Tuning a nanobody against the sulfur carrier protein ThiS

The surface this nanobody covers is a stretch of beta sheet with exposed hydrophobic side chains, bordered by acidic residues, loops and a C-terminal tail. It belongs to the sulfur carrier protein ThiS from Succinimonas.

Target sequence: MKIQLNGKSVETGAGTLKALLETLPDLPEHYAVALNDEIIPKERLNAAELHEGDAVEVFSFMAGGAF

Starting nanobody: QVQLQESGGGLVQAGGSLRLSCAASGNDLSKNPMGWYRQAPGKEREFVASIFSSGLKFYADSVKGRFTISRDNAKNTVYLQMNSLKPEDTAVYYCAVLTYSGSGYVLEPAYWGQGTQVTVSS

Backbone model:
């Protein structure tokens, strides 16, 4: 299926946010995940289903200084 | 070559409201995450709010429920509606273009505006 990940179109076979995140290299230790404008807490990632055209944002803010 | 210009700051009494604008020129920024930051005297610049290309909005806990970020892509402009203002909100407010760097998941400011002063009197 095709989804938007951080504003880019990607093809994935993952059925849930948890499955998608497990395919991503180099995730920072602390990050937030949103599905279709809703922040999804870590404990609900396995239950959050993905569908064609979903928008996923995976992000962390830079620690310290320039913030 | 992106240029950001904040406006809408000023002096307001506690409990009041202000609306900040951030007009961008040079590039179409509809696909970039955008953010608002603030810096109080003697403190580090801190995150306030962000709006993502998807429409997701994310807020610092200190402003959640009082501030609203929005975007008008036709005008290449980002707004910050500030309600129920407190003296602690007194700061220079900066607009920023955000980019993902490093592993592709860490958001950081790439371009800054010049800032607009917000002063909240008791």
């Amino acid at each position: 299926m095709k989804i938007q990940l951080n504003g880019k179109s990607v093809e994935t076979g993952a059925g849930t946010l948890k499955a998608l995140l497990e395919t991503l290299p180099d995730l920072p230790e602390h990050y937030a995940v949103a599905l279709n404008d809703e922040i999804i807490p870590k404990e609900r990632l396995n239950a959050a289903e993905l569908h064609e055209g979903d928008a996923v944002e995976v992000f962390s803010f830079m620690a310290g200084g320039a913030f | 070559q992106v240029q950001l210009q904040e406006s809408g700051g000023g002096l307001v009494q506690a409990g009041g409201s202000l609306r900040l604008s951030c007009a961008a020129s040079g590039n179409d920024l509809s696909k970039n995450p955008m953010g608002w930051y603030r810096q109080a005297p003697g403190k580090e610049r801190e995150f306030v709010a962000s709006i993502f290309s998807s429409g997701l909005k994310f807020y610092a806990d200190s402003v959640k429920g009082r501030f609203t970020i929005s975007r008008d892509n036709a005008k290449n402009t980002v707004y910050l509606q500030m309600n129920s203002l407190k003296p602690e909100d007194t700061a220079v407010y900066y607009c920023a273009v955000l980019t993902y760097s490093g592993s592709g998941y860490v958001l950081e400011p790439a371009y800054w505006g010049q800032g607009t002063q917000v002063t909240v009197s008791s």

All structures and binding outcomes here are computed estimates, and none has been measured. Each trial makes script-chosen swaps in the best design so far, called the reference. Target residues are always labelled as such, and all others belong to the nanobody, whose binding loops are called CDRs. Numbering runs sequentially along each chain, with no antibody scheme.

Trial 1. In CDR3, Ser103 hydrogen-bonds to target Asp26, Tyr105 lies against target Leu24, Asp26, Leu27, Pro28 and Val58, and Val106 meets target Met62. Is predicted binding gained or reduced with Ser103Ala, Tyr105Leu and Val106Ile?

Result: Greatly reduced. No reliable binding geometry emerges, though losing both a broad ring and serine's hydroxyl is a plausible cause.

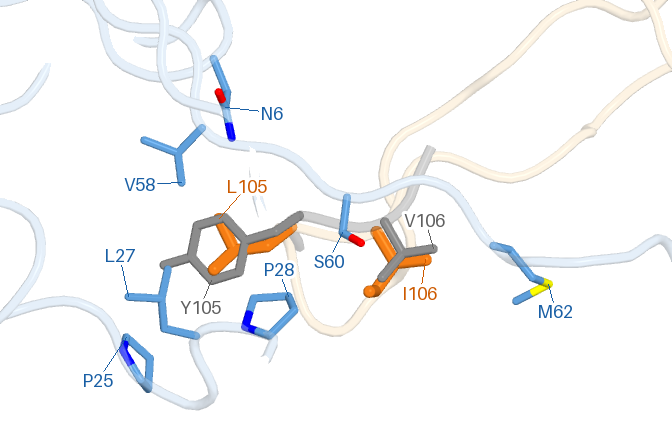
Tyr105Leu and Val106Ile, old side chains gray and new ones orange, with target residues including Pro28, Val58 and Met62 in blue. These views use one predicted model apiece and draw its polar contacts as dashes; the discussion ignores those that don't recur across predictions.

Trial 2. Ser54 grazes target Asp37, Leu56 contacts target Ala34, Asp37, Glu57 and Phe59, and Leu107 rests on target Phe59 and Phe61. Could you tell me whether Ser54Pro, Leu56Phe and Leu107Tyr improve affinity?

Result: No, predicted affinity drops sharply. The nanobody cannot be placed with confidence, so contacts cannot identify the culprit.

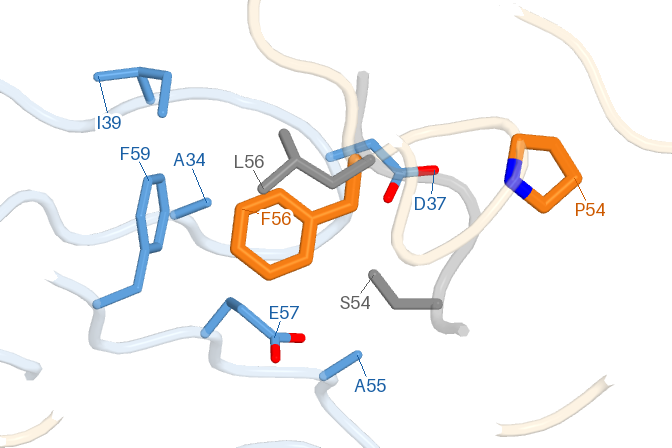
Leu56Phe and Ser54Pro, laid onto the reference pose, near target Asp37, Glu57 and Phe59.

Trial 3. Phe52 and Leu56 share target Glu57 and Phe59, while Tyr105 lines the target loop around Leu27. What do Phe52Ile, Leu56Ile and Tyr105His do to binding?

Result: They severely impair modelled binding. The arrangement is uncertain, but smaller side chains at 52 and 105 may cover too little hydrophobic surface.

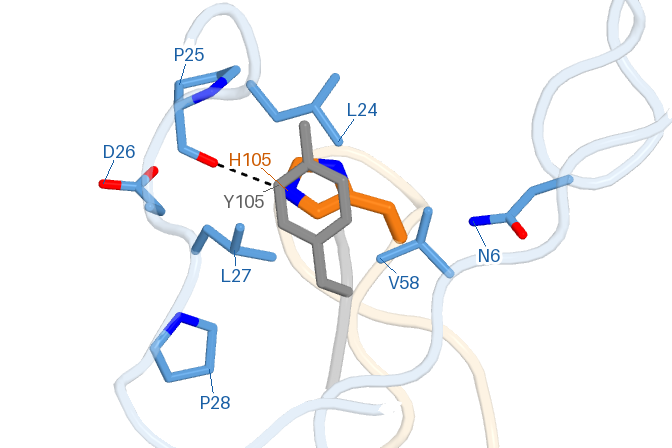
Tyr105His beside target Leu24, Leu27, Pro28 and Val58.

Trial 4. Phe52, in CDR2, sets its ring against target Glu57 and Phe59. Is binding gained or reduced with Phe52Ile alone?

Result: Reduced, in the prediction. Isoleucine reaches the same residues and the framework gains contacts with the target's tail, but Phe47 leaves target Phe61 and Leu56 loses its backbone hydrogen bond to target Asp37. The flat ring may help seat its neighbours.

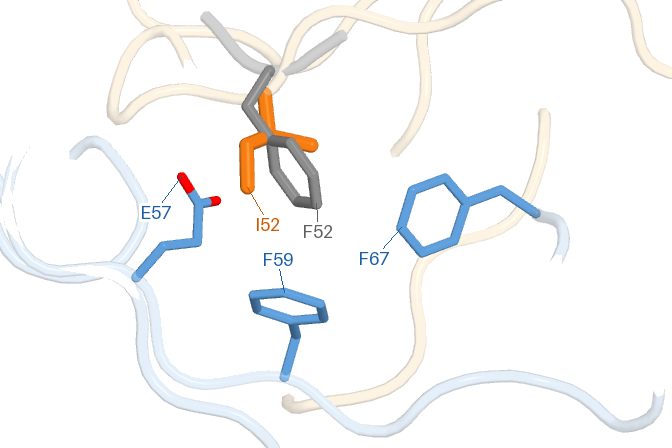
Phe52Ile with target Glu57, Phe59 and Phe67.

Trial 5. Leu56 and Leu107 both touch target Phe59, from different loops. Do Leu56Gly and Leu107Val improve affinity?

Result: No, computed affinity falls steeply, with no dependable pose. Both swaps remove carbon that probably helps bury the target's sheet.

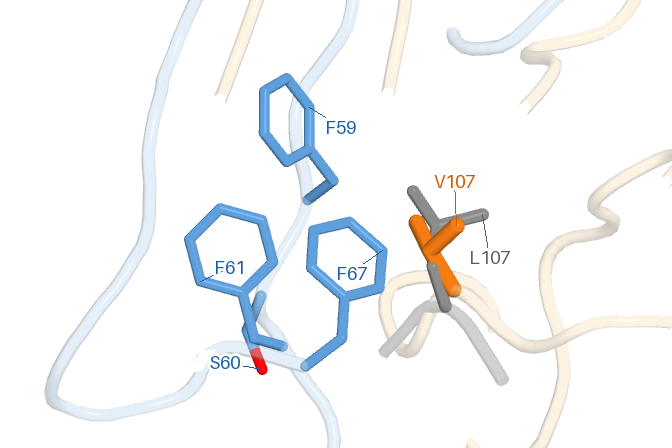
Leu107Val with target Phe59, Ser60 and Phe61.

Trial 6. Leu56 sits between target Ala34, Asp37, Glu57 and Phe59, and Glu108 touches target Met62. How do Leu56Phe and Glu108Phe affect binding?

Result: They leave predicted binding about the same, so the reference stays. Both rings keep those neighbours, but hydrogen bonds from position 56 to target Asp37 and from Tyr100 to target Glu57 disappear. Ser54 gains one to target Glu57, so gains and losses may cancel.

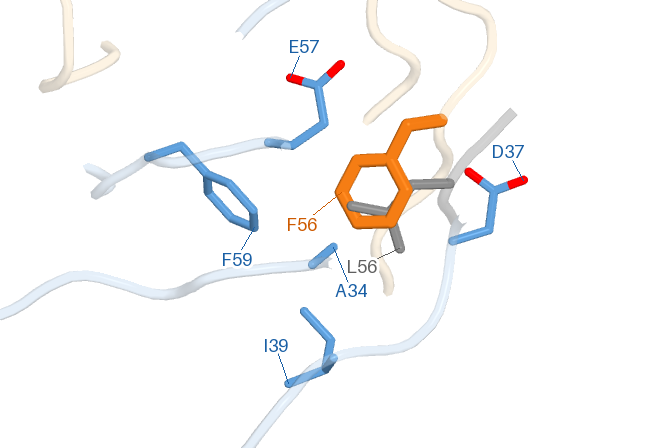
Leu56Phe among target Ala34, Asp37, Glu57 and Phe59.

Trial 7. Lys57 has no lasting target contact, while Tyr100 touches target Asn6 and Phe59 and hydrogen-bonds to target Glu57. Is binding gained or reduced with Lys57Pro and Tyr100Phe?

Result: Predicted binding is reduced, and the nanobody shifts. Phe100, lacking the hydroxyl for that bond, now meets target Asn6 and Lys8, while Pro57 skims target Ile39. Either the missing hydroxyl or proline's backbone constraint could be responsible.

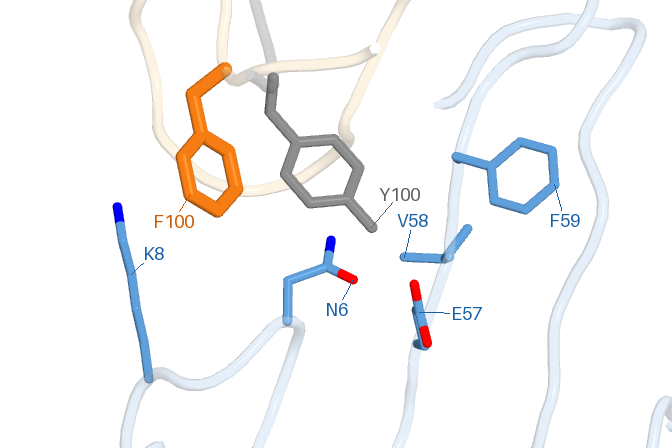
Tyr100Phe near target Asn6, Lys8, Glu57 and Phe59.

Trial 8. Phe58 covers target Ile39, Phe59 and Phe61, and Tyr105 lies between target Val58 and the loop around target Leu27. Can you tell whether Phe58Tyr and Tyr105Trp improve affinity?

Result: Yes, predicted affinity improves, and this becomes the reference. Tyr58 keeps the same partners. Trp105 gives up target Asp26, reaches target Leu5 and hydrogen-bonds to the backbone of target Pro25. Its larger ring and NH donor may help, though neither swap is tested alone.

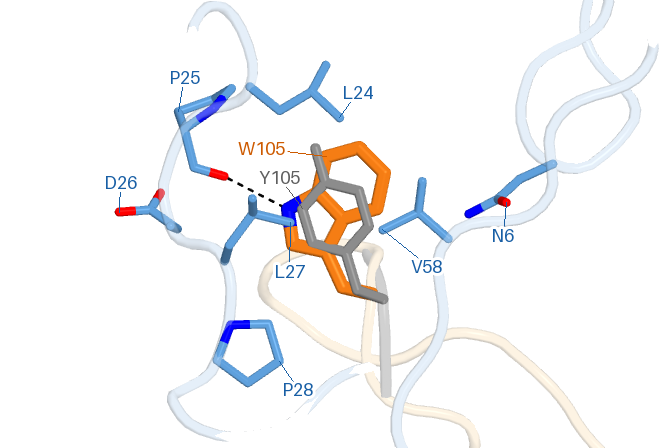
Tyr105Trp beside target Leu24, Pro25, Leu27 and Val58.

Trial 9. Leu107 lies against target Phe59 and Phe61, its backbone paired with that of target Ser60. What does Leu107Asn do to binding?

Result: It greatly impairs computed binding, leaving no trustworthy pose. Asparagine is close to leucine in size, so the likely problem is burying a polar amide against hydrophobic rings.

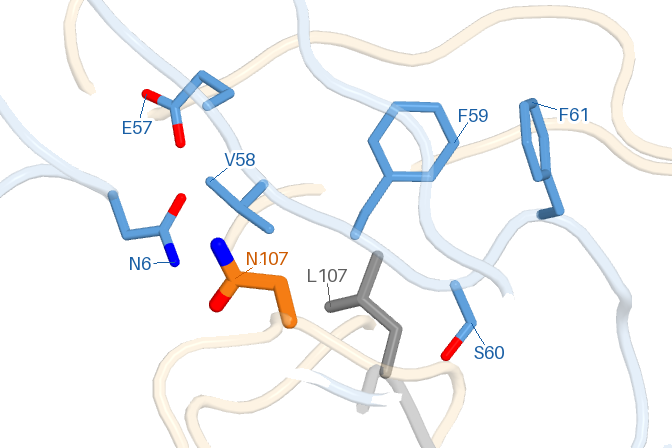
Leu107Asn near target Phe59, Ser60 and Phe61.

Trial 10. Trp105 contacts target Leu5, Leu24, Leu27, Pro28 and Val58. Is binding gained or reduced with Trp105Gln?

Result: Much reduced, as modelled. Gln105 retains the backbone bond to target Ser60 and touches target Pro28 and Val58, but loses the leucines and the bond to target Pro25. Backbone pairing apparently needs the support of a broad hydrophobic side chain.

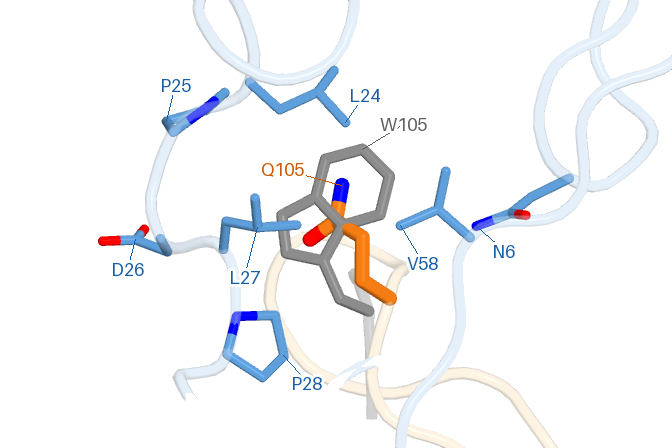
Trp105Gln with target Leu24, Leu27, Pro28 and Val58.

Trial 11. Gly55 brushes target Asp37, and Leu56 spans target Ala34, Asp37, Ile39, Glu57 and Phe59. Would Gly55Asn and Leu56Lys improve affinity?

Result: No, expected affinity plunges, and the placement is uncertain. Despite the acids nearby, lysine may put charge on a hydrophobic floor, or the turn may need glycine's flexibility.

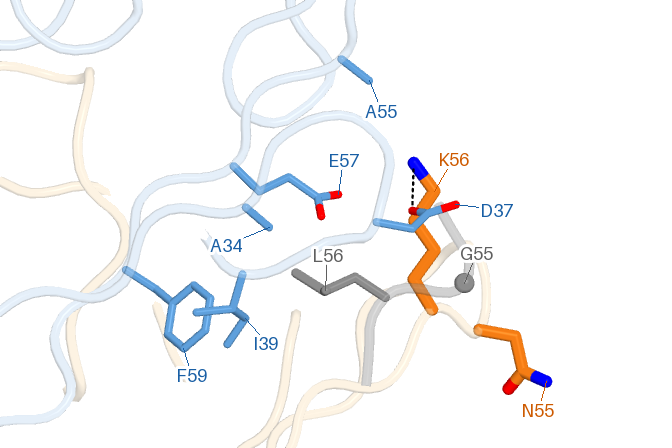
Leu56Lys and Gly55Asn near target Asp37, Ile39 and Glu57.

Trial 12. Tyr58 rests across target Ile39, Phe59 and Phe61. Can you explain what Tyr58Gln does to binding?

Result: It strongly impairs predicted binding. Gln58 only grazes target Ile39 and Phe59 and loses target Phe61. A flexible polar chain seems a poor substitute for a ring on this patch.

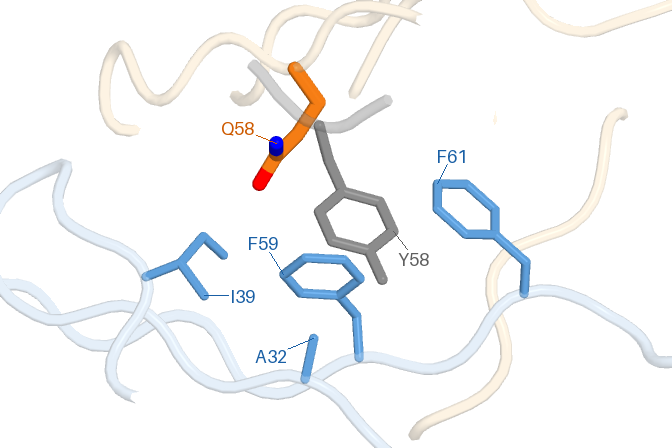
Tyr58Gln with target Ala32, Ile39, Phe59 and Phe61.

Trial 13. Leu98, early in CDR3, only just reaches target Phe61. Is binding gained or reduced with Leu98Phe?

Result: Gained, in the prediction, and the swap joins the reference. Phe98 makes firm contact with target Phe61, probably filling space that leucine leaves open. In the framework, Tyr37 hydrogen-bonds to the backbone of target Met62, and Glu44 and Arg45 engage target Gly65, although Leu56 loses its bond to target Asp37.

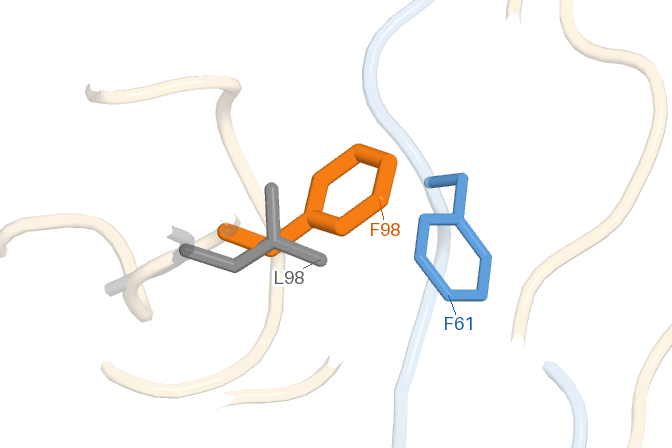
Leu98Phe beside target Phe61.

Trial 14. Gly102 and Ala110 have no consistent target partners, while Trp105 touches target Leu24, Leu27, Pro28 and Val58 and bonds to target Pro25. Could you say whether Gly102Ser, Trp105Phe and Ala110Gln improve affinity?

Result: Yes, computed affinity improves, and all three enter the reference. Phe105 keeps the hydrophobic contacts without the bond to target Pro25, suggesting that bond is dispensable. Ser102 and Gln110 find no steady partners. Pro109 gains target Phe67 while Arg45 loses its bond to target Gly65, so the contacts do not clearly explain the gain.

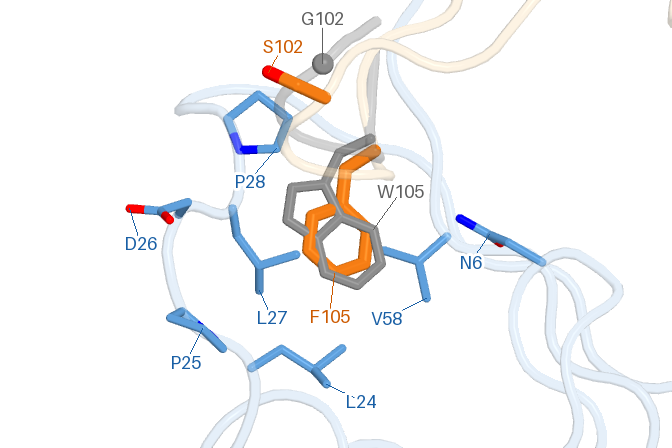
Trp105Phe and Gly102Ser with target Leu24, Pro25, Pro28 and Val58.

Trial 15. Tyr58 touches target Ala32, Ile39, Phe59 and Phe61, Phe98 meets target Phe61, and Phe105 lines the target loop around Leu27. What do Tyr58Phe, Phe98Leu and Phe105Tyr do to binding?

Result: They heavily impair modelled binding. Phe58 loses target Ala32, Leu98 scarcely reaches target Phe61, and Tyr105 adds target Asp26. This variant is the starting design plus Ser102 and Gln110, so those two seem unable to sustain the gains themselves.

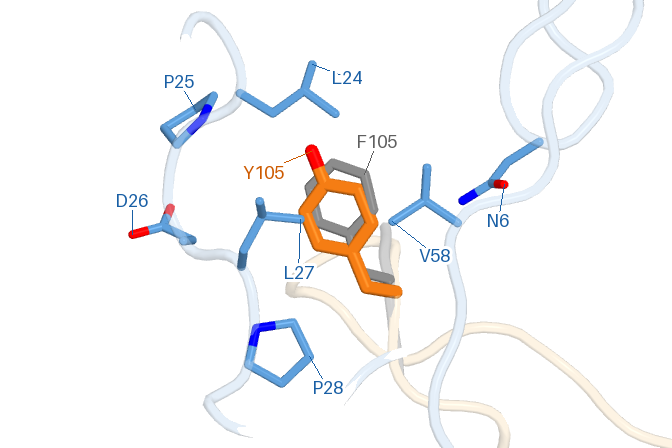
Phe105Tyr beside target Leu24, Asp26, Leu27 and Val58.

Trial 16. Leu56 contacts target Ala34, Asp37, Ile39 and Glu57, Phe98 meets target Phe61, and Leu107 bridges target Phe59 and Phe61. Is binding gained or reduced with Leu56Phe, Phe98Ile and Leu107Val?

Result: Predicted binding is sharply reduced. Phe56 adds target Phe59, but Val107 loses it and Ile98 has no steady contact. The shorter, beta-branched side chains probably cover the target's rings less well.

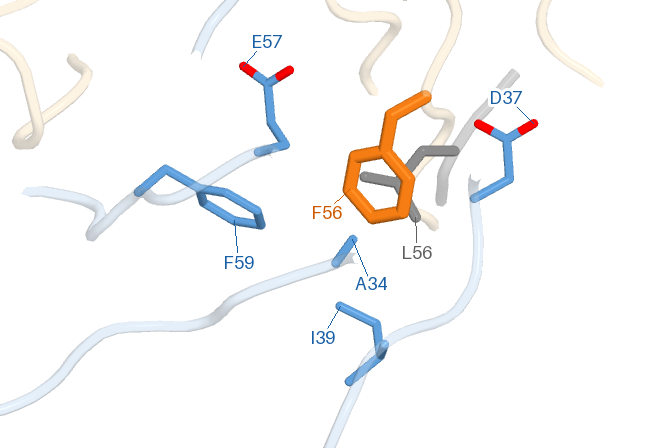
Leu56Phe among target Ala34, Asp37, Ile39 and Phe59.

Trial 17. Tyr58 occupies the patch around target Ile39, and Ser103 lightly touches target Asp26. Do Tyr58Arg and Ser103Arg improve affinity?

Result: No, predicted affinity drops a long way, with no credible pose. Charge at 58 plausibly suits this patch poorly, as glutamine does, though Arg103 may contribute.

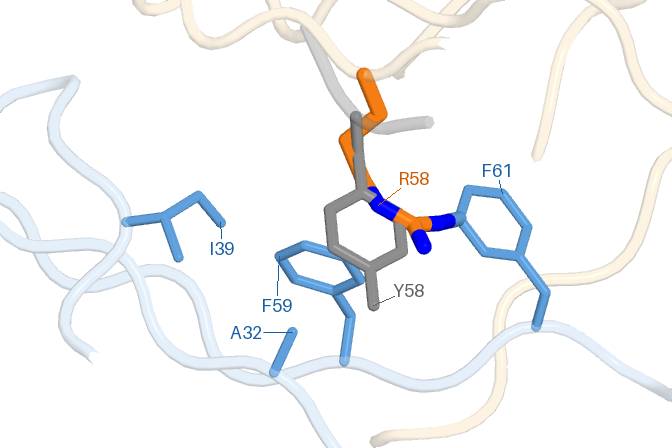
Tyr58Arg near target Ala32, Ile39, Phe59 and Phe61.

Trial 18. Tyr100 hydrogen-bonds to target Glu57, Phe105 pairs its backbone with target Ser60, and Pro109 touches target Met62 and Phe67. How do Tyr100Glu, Phe105Pro and Pro109Leu affect binding?

Result: They drastically impair computed binding, and the geometry is unresolved. Glu100 could repel target Glu57, while proline at 105 offers neither an aromatic ring nor a backbone NH.

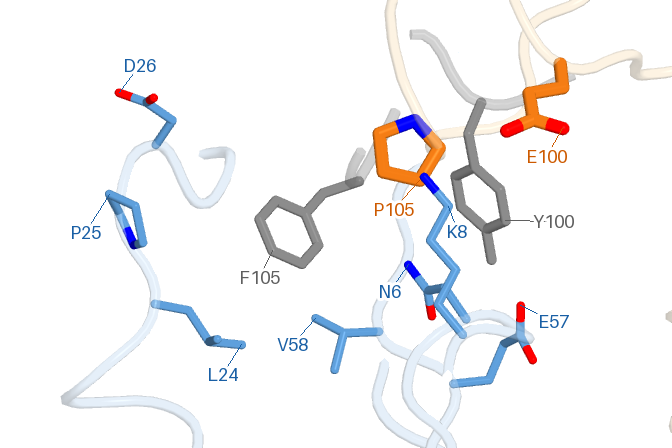
Phe105Pro and Tyr100Glu, laid onto the reference pose, near target Asn6, Leu24, Glu57 and Val58.

The best design is the one from trial 14, predicted to bind far better than the start. Its net changes are Phe58Tyr, Leu98Phe, Gly102Ser, Tyr105Phe and Ala110Gln.

Final nanobody: QVQLQESGGGLVQAGGSLRLSCAASGNDLSKNPMGWYRQAPGKEREFVASIFSSGLKYYADSVKGRFTISRDNAKNTVYLQMNSLKPEDTAVYYCAVFTYSSSGFVLEPQYWGQGTQVTVSS

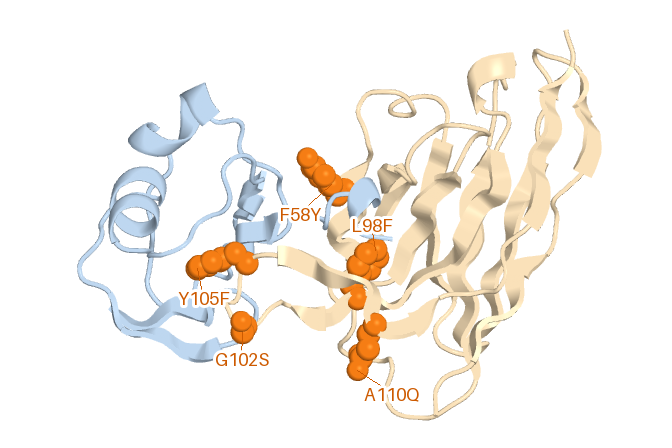
The final complex, with the target pale blue, the nanobody pale orange and side chains that differ from the start as orange spheres.

For this target, the predictions favor surrounding its Phe59 and Phe61 with large hydrophobic side chains. That means aromatic rings at nanobody positions 52, 58 and 98 and leucine at 107, each supported by a single-swap trial. At 105, they favor a broad hydrophobic ring, phenylalanine or tryptophan, against target Leu24, Leu27, Pro28 and Val58.

Around that core, the best model pairs the backbone of 105 and 107 with target Ser60, and that of 107 with target Met62. It also keeps Tyr100 bonded to target Glu57 and leucine at 56, where phenylalanine is tolerated in one combination.

The predictions argue against polar amides at 58, 105 and 107, and against trading the ring at 52 for isoleucine. Charges on the hydrophobic patch, shortened core side chains and new prolines in the binding loops also look unfavorable, though that evidence comes only from combined swaps.